Mutating a nanobody against L-ectoine synthase

Our target was L-ectoine synthase from the Burkholderia cepacia complex: MFVRSLSDVEKTEYFVEWGAGTSHRLLTERDGFGYTICHTVVRAGTESLLQYQNHLEACYCIAGYGEVEDANGNVYPIRPGDMYALDQHDLHYLRGGKDTDLVLVSVFNPPLRGTERHKLDGASGSAY

We started from this nanobody, with both chains numbered sequentially rather than by an antibody scheme: DVQLVESGGGVVQPGGSLRLSCVASGYTFSDIAIGWYRQAPGKEREKVAHILNESFIGYADSAKGRFTISRDESKNTVYLQMNSLRPEDTAAYYCRALRLYRVPSYWGQGTLVTVSS

The two are predicted to dock like this:
């Protein structure tokens, strides 16, 4: 049994920051659970294009508001108590709220290594 | 850097048609979604359509059935065909390039569409 806090993760390589938000990888592959738990923040006013080809992902909203958009342009508002799942490794848009960060608990299986970073400019190979 | 140039805006009567073009330079069309956005006076910017590939083409509800997004890879150009135009479609239209796993996105300068009788 162990407890791991956001402040513990912030001191490590398992804290990842990108222009649209942050990811605190609280549980990773090395922990041996078969899944990852992240605390994910999507900054207000941001829009990202995402796909996780090597993992299934489900995200549960614990605070704020935002939205997800699928390949066909269907937009789903996300607010506290809502969950969305990417069961086909879906390419999708993810948006923070207009004036409010979207805060998610993100679950991945199989687990992330925990050090994956969003690629910034022409880097080879998806980290996910 | 990616550079985007819109064209094809103008003044048209209700029920008319326009085709907007977004010419992209500084990249190829792999793993980049191009979206058309619009901003009417006093309103927030909204996405009306996007395209990455044949399995990733989408429209806002306001655009479905009237607008068609397409691309010509040989010209590095994305088109927005707008049919059955209405006065509420009056806006500045912008294209935007967005890469997978988002880093700085790129916007064009915009092209003005005015729908009035």
């Amino acid at each position: 049994m162990f407890v791991r806090s956001l402040s513990d993760v912030e001191k490590t390589e398992y804290f990842v920051e990108w222009g649209a938000g942050t990811s605190h990888r609280l549980l990773t592959e090395r922990d041996g659970f078969g899944y990852t738990i992240c605390h994910t923040v999507v900054r207000a006013g941001t829009e990202s294009l995402l796909q996780y080809q090597n993992h299934l992902e489900a995200c549960y909203c614990i605070a704020g508001y935002g939205e997800v958009e699928d390949a066909n342009g269907n937009v789903y508002p996300i607010r506290p108590g809502d969950m969305y799942a990417l069961d086909q490794h879906d390419l999708h848009y993810l948006r923070g709220g207009k004036d409010t960060d979207l805060v998610l608990v993100s679950v991945f299986n199989p687990p992330l290594r925990g050090t994956e970073r969003h690629k910034l400019d022409g880097a080879s190979g998806s980290a996910y | 850097d990616v550079q985007l140039v819109e064209s094809g805006g103008g003044v048209v009567q209700p029920g008319g048609s326009l085709r907007l073009s977004c010419v992209a330079s500084g990249y190829t069309f792999s793993d980049i979604a191009i979206g058309w956005y619009r901003q009417a006076p006093g309103k927030e910017r909204e996405k009306v359509a996007h395209i990455l590939n044949e399995s990733f083409i989408g429209y806002a509800d306001s655009a479905k059935g009237r607008f068609t997004i397409s691309r010509d890879e040989s010209k590095n150009t994305v088109y927005l065909q707008m049919n059955s135009l209405r006065p509420e479609d009056t806006a500045a239209y912008y294209c935007r390039a967005l890469r997978l796993y988002r880093v700085p996105s790129y916007w064009g300068q915009g092209t003005l569409v005015t729908v009035s009788s």

Every structure and every effect on binding here is a computed best guess, and none was measured.

1. Let's begin with D31N, in the binder's CDR1, where the aspartate had no lasting contact with the target. Given D31N, the mutant was expected to fall far short of the parent in binding, the parent being our best design so far, here the starting one. The nanobody settled into a different pose, with a backbone-to-backbone hydrogen bond between N31 and target S124. Local contacts did not explain why so modest a mutation moved it, and we kept the parent.

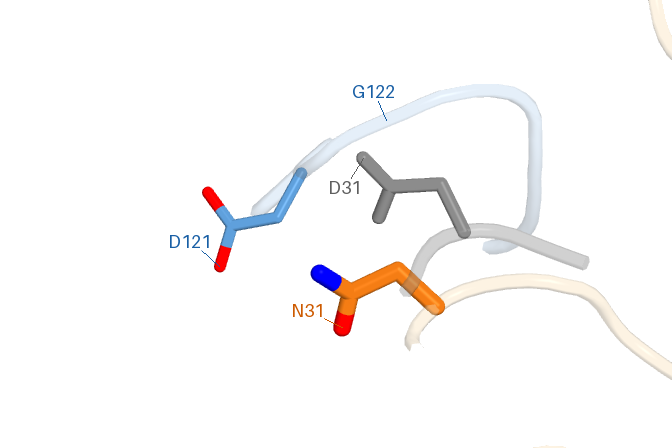
D31N near target D121 and G122, with the old binder laid onto the new pose, the old side chain gray, the new one orange and target residues blue. The close-ups each come from a single predicted structure, whose polar contacts are dashed; the text follows the consensus of the predictions, so the two can differ.

2. Next came H50F/R99L/V103Y. In CDR2, H50 hydrogen-bonded to target E69 and the backbone of A71, and lay against Y93. In CDR3, R99 grazed target L49 and G122, and V103 grazed K119. The prediction was a large regression from the parent, which stayed. The mutant could not be placed on the target with confidence. Phenylalanine lacks histidine's hydrogen-bonding nitrogens, so H50F is a natural suspect, but the mutations were not tried separately.

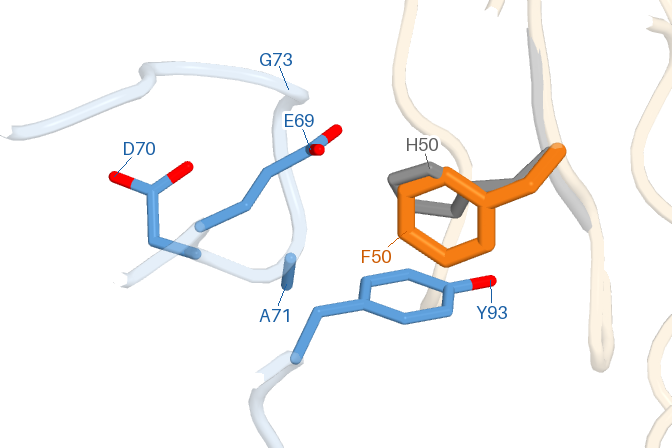
H50F with target E69, D70, A71, G73 and Y93, the mutant laid onto the parent's pose.

3. R102G removed a CDR3 arginine that had no consistent partner on the target. The binder with R102G was predicted to bind more avidly than the parent, and it became the new parent. The glycine only brushed target L120, which hardly accounts for the result. Perhaps its backbone freedom, or the loss of a long charged side chain, let the loop settle more comfortably.

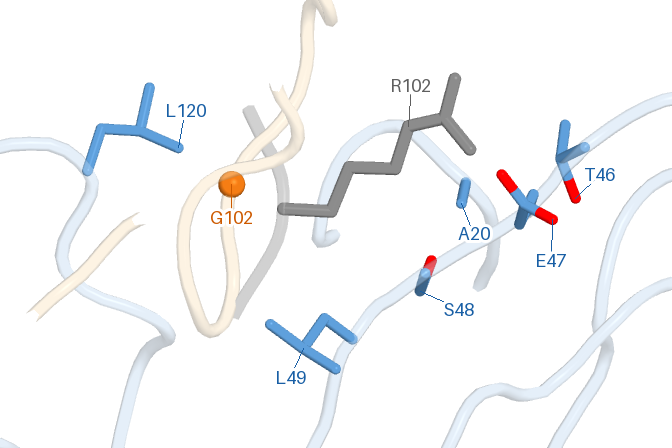
R102G with target A20, T46, E47, S48, L49 and L120.

4. With L52F we turned to CDR2, where the leucine lightly touched target L49 and L91. Here the modelled association with the target deteriorated, and the mutation was dropped. The ring did press against both leucines, and binder H50 and F56 gained contact with target E69 and D70, respectively. But the hydrogen bonds from binder Y37 to target E47 and from binder K64 to target N74 disappeared. The rigid ring may have made room for itself by shifting the binder.

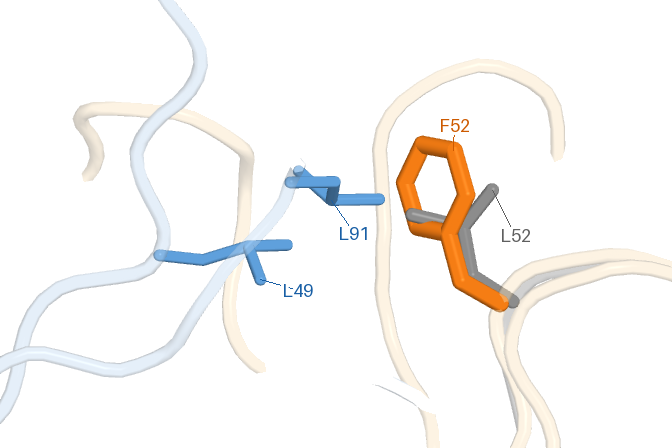
L52F beside target L49 and L91.

5. A33L enlarged a CDR1 alanine that just reached target L49 and Y93. The change seemed to hurt predicted binding badly, so the parent stood. The leucine nestled against both residues, but binder L98 came away from target S48, and binder Y37 lost its hydrogen bond to target E47. The space probably suited a methyl group, with anything as large as leucine crowding the neighbours.

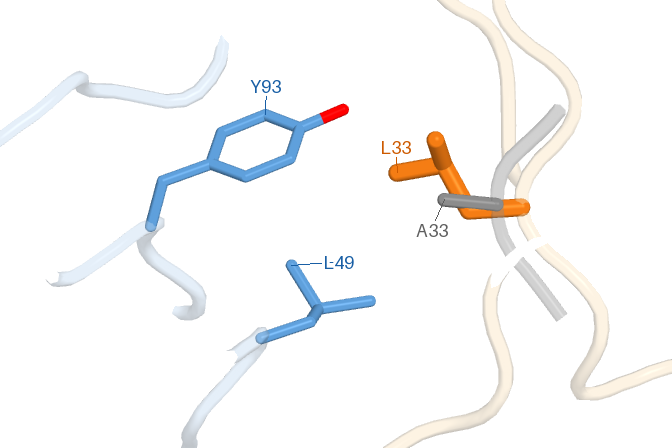
A33L beside target L49 and Y93.

6. L52I took us back to the CDR2 leucine that skimmed target L49 and L91. Given L52I, the mutant was expected to bind far more weakly than the parent, and it was set aside. Isoleucine made fuller contact with both leucines, yet binder H50 lost its hydrogen bond to target E69, and binder F56 lost touch with target L49 and Y93. Isoleucine is the same size as leucine but branches nearer the backbone, which plausibly disturbed those neighbours.

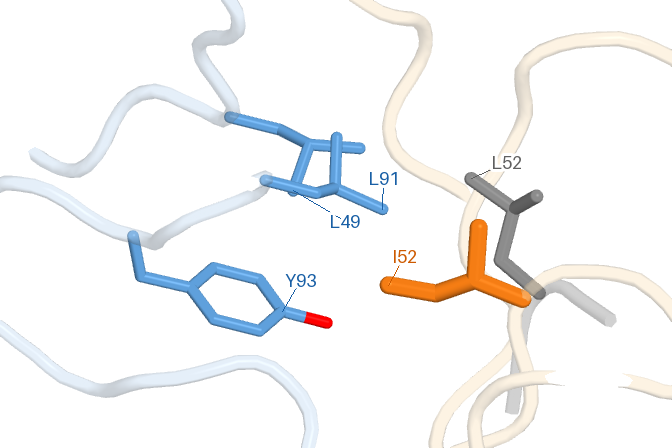
L52I with target L49, L91 and Y93.

7. Now consider D31N/V103T/P104E. In this parent, D31 grazed target D121 and G122, V103 rested on target G19, and P104, also in CDR3, had no regular contact. The computed outcome was an improvement on the parent, and all three mutations were carried forward. T103 lay across target G19 and A20, while N31 and E104 had no stable partners. Binder K47 and L52 closed in on target E69 and L91, respectively, and the Y37 hydrogen bond to target E47 went, so that bond was apparently dispensable. Threonine may have suited this small-residue loop, or losing proline may have relaxed CDR3, but neither was isolated. Notice that D31N had fared very poorly alone, so its effect seemed to depend on context.

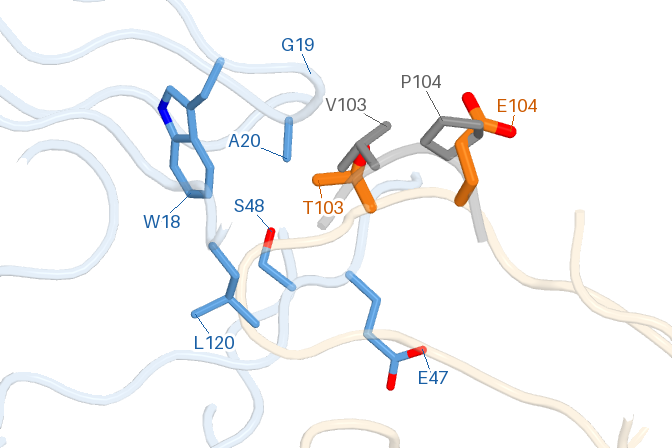
V103T/P104E with target W18, G19, A20, E47, S48 and L120.

8. L52P/L100A/T103A replaced three residues in contact with the target: L52 sat against L91, L100 in CDR3 against L49 and L50, and T103 against G19 and A20. This binder was predicted to bind far less avidly than the parent, which we retained. No reliable pose emerged. The alanines removed packing surface and the proline may have distorted CDR2, though we cannot apportion the damage.

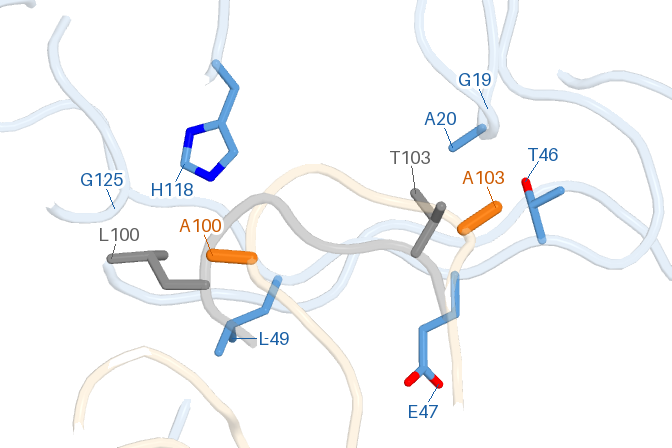
L100A/T103A with target G19, A20, T46, E47, L49, H118 and G125.

9. Then came Y59W/R96Y/R99T. Y59, in CDR2, shared a backbone hydrogen bond with target N72. In CDR3, R96 formed a salt bridge with target E47, and R99 brushed target L49. With these mutations, the modelled association deteriorated sharply, and none was kept. W59 preserved the backbone bond and T99 still brushed L49, but Y96 only grazed target E47 and Y93. A neutral tyrosine cannot pair charges with a glutamate, so the lost salt bridge was the likeliest cause, although it was not tested alone.

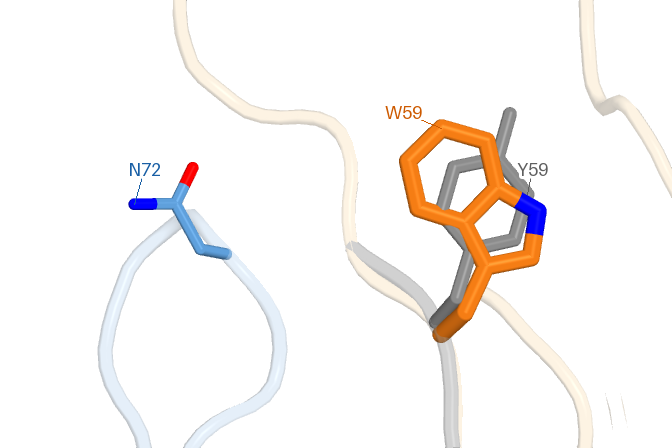
Y59W beside target N72.

10. In N53W/I57F/L100I, the first two mutations fell in CDR2. N53 had no persistent contact, I57 hydrogen-bonded backbone to backbone with target A71, and L100 lay on target L49 and L50. The combination seemed to hurt predicted binding severely, leaving the parent in place. The position of the mutant was too uncertain for us to read its contacts. Added aromatic bulk in CDR2 or altered branching at position 100 could each have contributed.

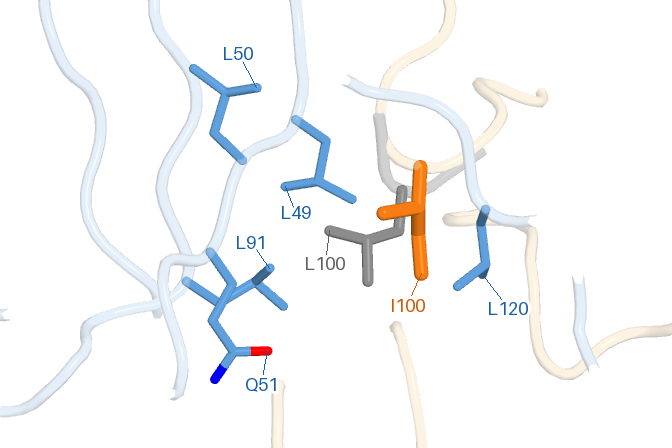
L100I with target L49, L50, Q51, L91 and L120.

11. F56Y added a hydroxyl to the CDR2 phenylalanine that sat among target L49, A71, L91 and Y93. Given F56Y, the mutant was expected to fall well short of the parent, and it was discarded. The tyrosine hydrogen-bonded to target Q51 and stayed against A71 and L91, but left L49 and Y93. Binder I57 and G58 also lost their backbone hydrogen bonds to target A71. This largely nonpolar site probably could not seat the enlarged ring in the same way, and the new bond did not compensate.

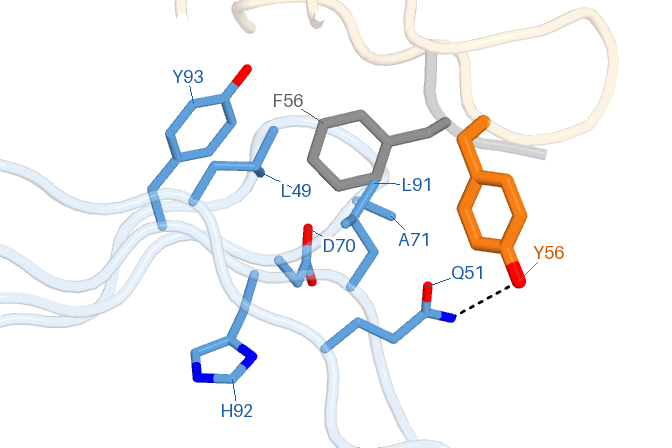
F56Y with target L49, Q51, D70, A71, L91, H92 and Y93.

12. F56W/G58I/R96H replaced that same phenylalanine, the CDR2 glycine whose backbone bonded to target A71, and the arginine paired with target E47. The prediction was a steep regression from the parent, so nothing was carried over. Like tyrosine, W56 held target A71 and L91 but not L49 or Y93. I58 touched A71 without the backbone bond, and H96 scarcely reached E47. Binder E44 lost its salt bridge to target K98, while binder K47 lost its packing against target E69 and binder H50 its hydrogen bond to it. Crowding in CDR2 and the lost charge could both have mattered.

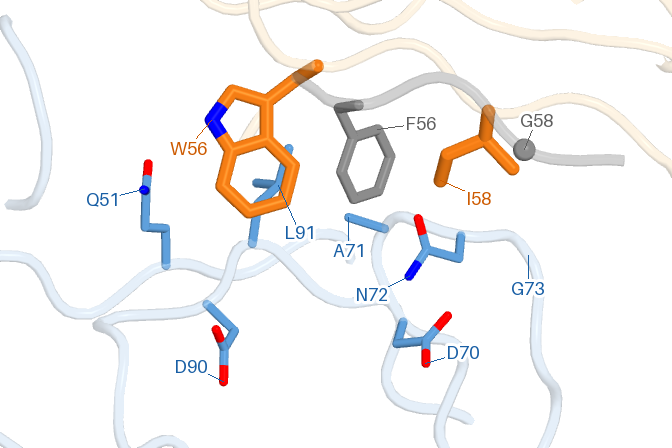
F56W/G58I with target Q51, D70, A71, N72, G73, D90 and L91.

13. L100M changed only the CDR3 leucine resting on target L49 and L50. The binder with L100M was predicted to bind less avidly than the parent, which remained. Methionine kept L49 but exchanged L50 for L91. Meanwhile, binder L98 lost contact with target L49, and binder Y101 with target Y128. Leucine's shape, beyond its hydrophobicity, presumably helped hold this stretch of the loop in place.

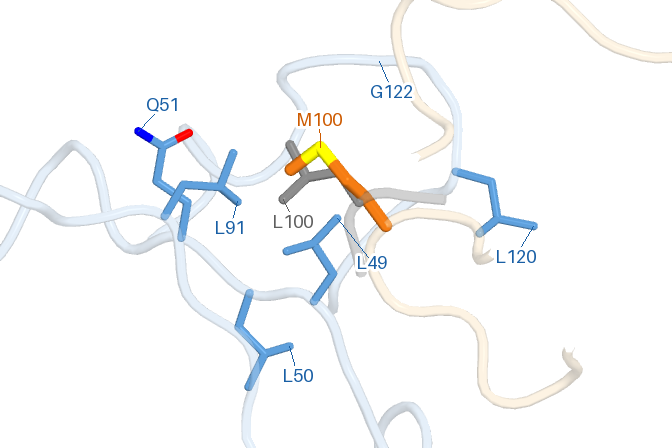
L100M with target L49, L50, Q51, L91, L120 and G122.

14. T103S trimmed a methyl group from the threonine lying over target G19 and A20. With T103S, the modelled association seemed to hold, and we stayed with the parent. Serine kept its contact with A20 and gave up G19, which suggests that the methyl group and the G19 contact contributed little.

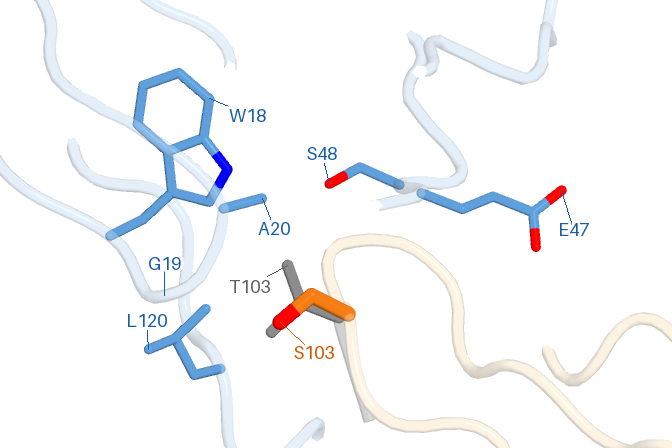
T103S with target W18, G19, A20, E47, S48 and L120.

15. L52K put a positive charge in place of the leucine that leaned on target L91. The change seemed to do next to nothing to predicted binding, and the parent was kept. Lysine also leaned on L91, presumably through its hydrocarbon stem, leaving its charged tip free to face solvent. Its flexibility may have avoided the disturbance seen with phenylalanine and isoleucine, although those were tried in an earlier parent.

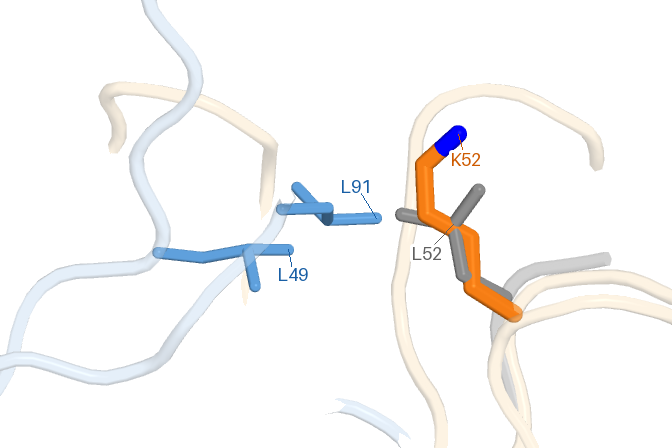
L52K beside target L49 and L91.

The best design overall was therefore mutant 7, carrying D31N/R102G/V103T/P104E. It was predicted to bind far better than the starting nanobody, with a confidently modelled interface.

Its sequence was: DVQLVESGGGVVQPGGSLRLSCVASGYTFSNIAIGWYRQAPGKEREKVAHILNESFIGYADSAKGRFTISRDESKNTVYLQMNSLRPEDTAAYYCRALRLYGTESYWGQGTLVTVSS

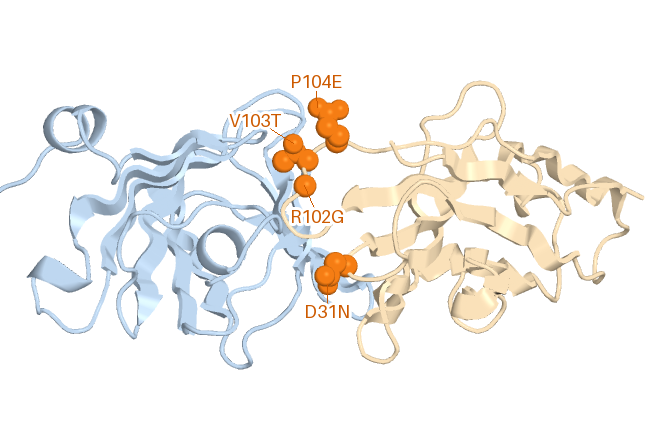
The whole final complex, with the target pale blue, the binder pale orange and the side chains that differ from the start as orange spheres.

So what did this target want? The predictions favored nonpolar side chains of the right shape around target L49, L50, L91 and Y93: phenylalanine at binder position 56, leucine at 100, and the leucine at 98, which was never varied. They also favored preserving the backbone hydrogen bonds from binder I57 and G58 to target A71, from binder Y59 to target N72, and from binder Y101 to target L49. That untouched tyrosine also spread over target L50, Q51, H118 to L120 and Y128.

The best design met the target's charged residues with complementary partners: binder R96 for E47, binder K47 and the hydrogen-bonding H50 for E69, and binder E44 for K98. Of these, only R96 and H50 were mutated, always alongside other changes. In the later part of CDR3, the predictions favored glycine at 102 and accepted threonine or serine at 103.

They disfavored leucine's bulk at binder position 33, rings larger than phenylalanine at 56, methionine at 100, and phenylalanine or isoleucine at 52, where leucine or lysine served. Above all, they argued against gaining a local contact at the expense of the packing and hydrogen bonds around it.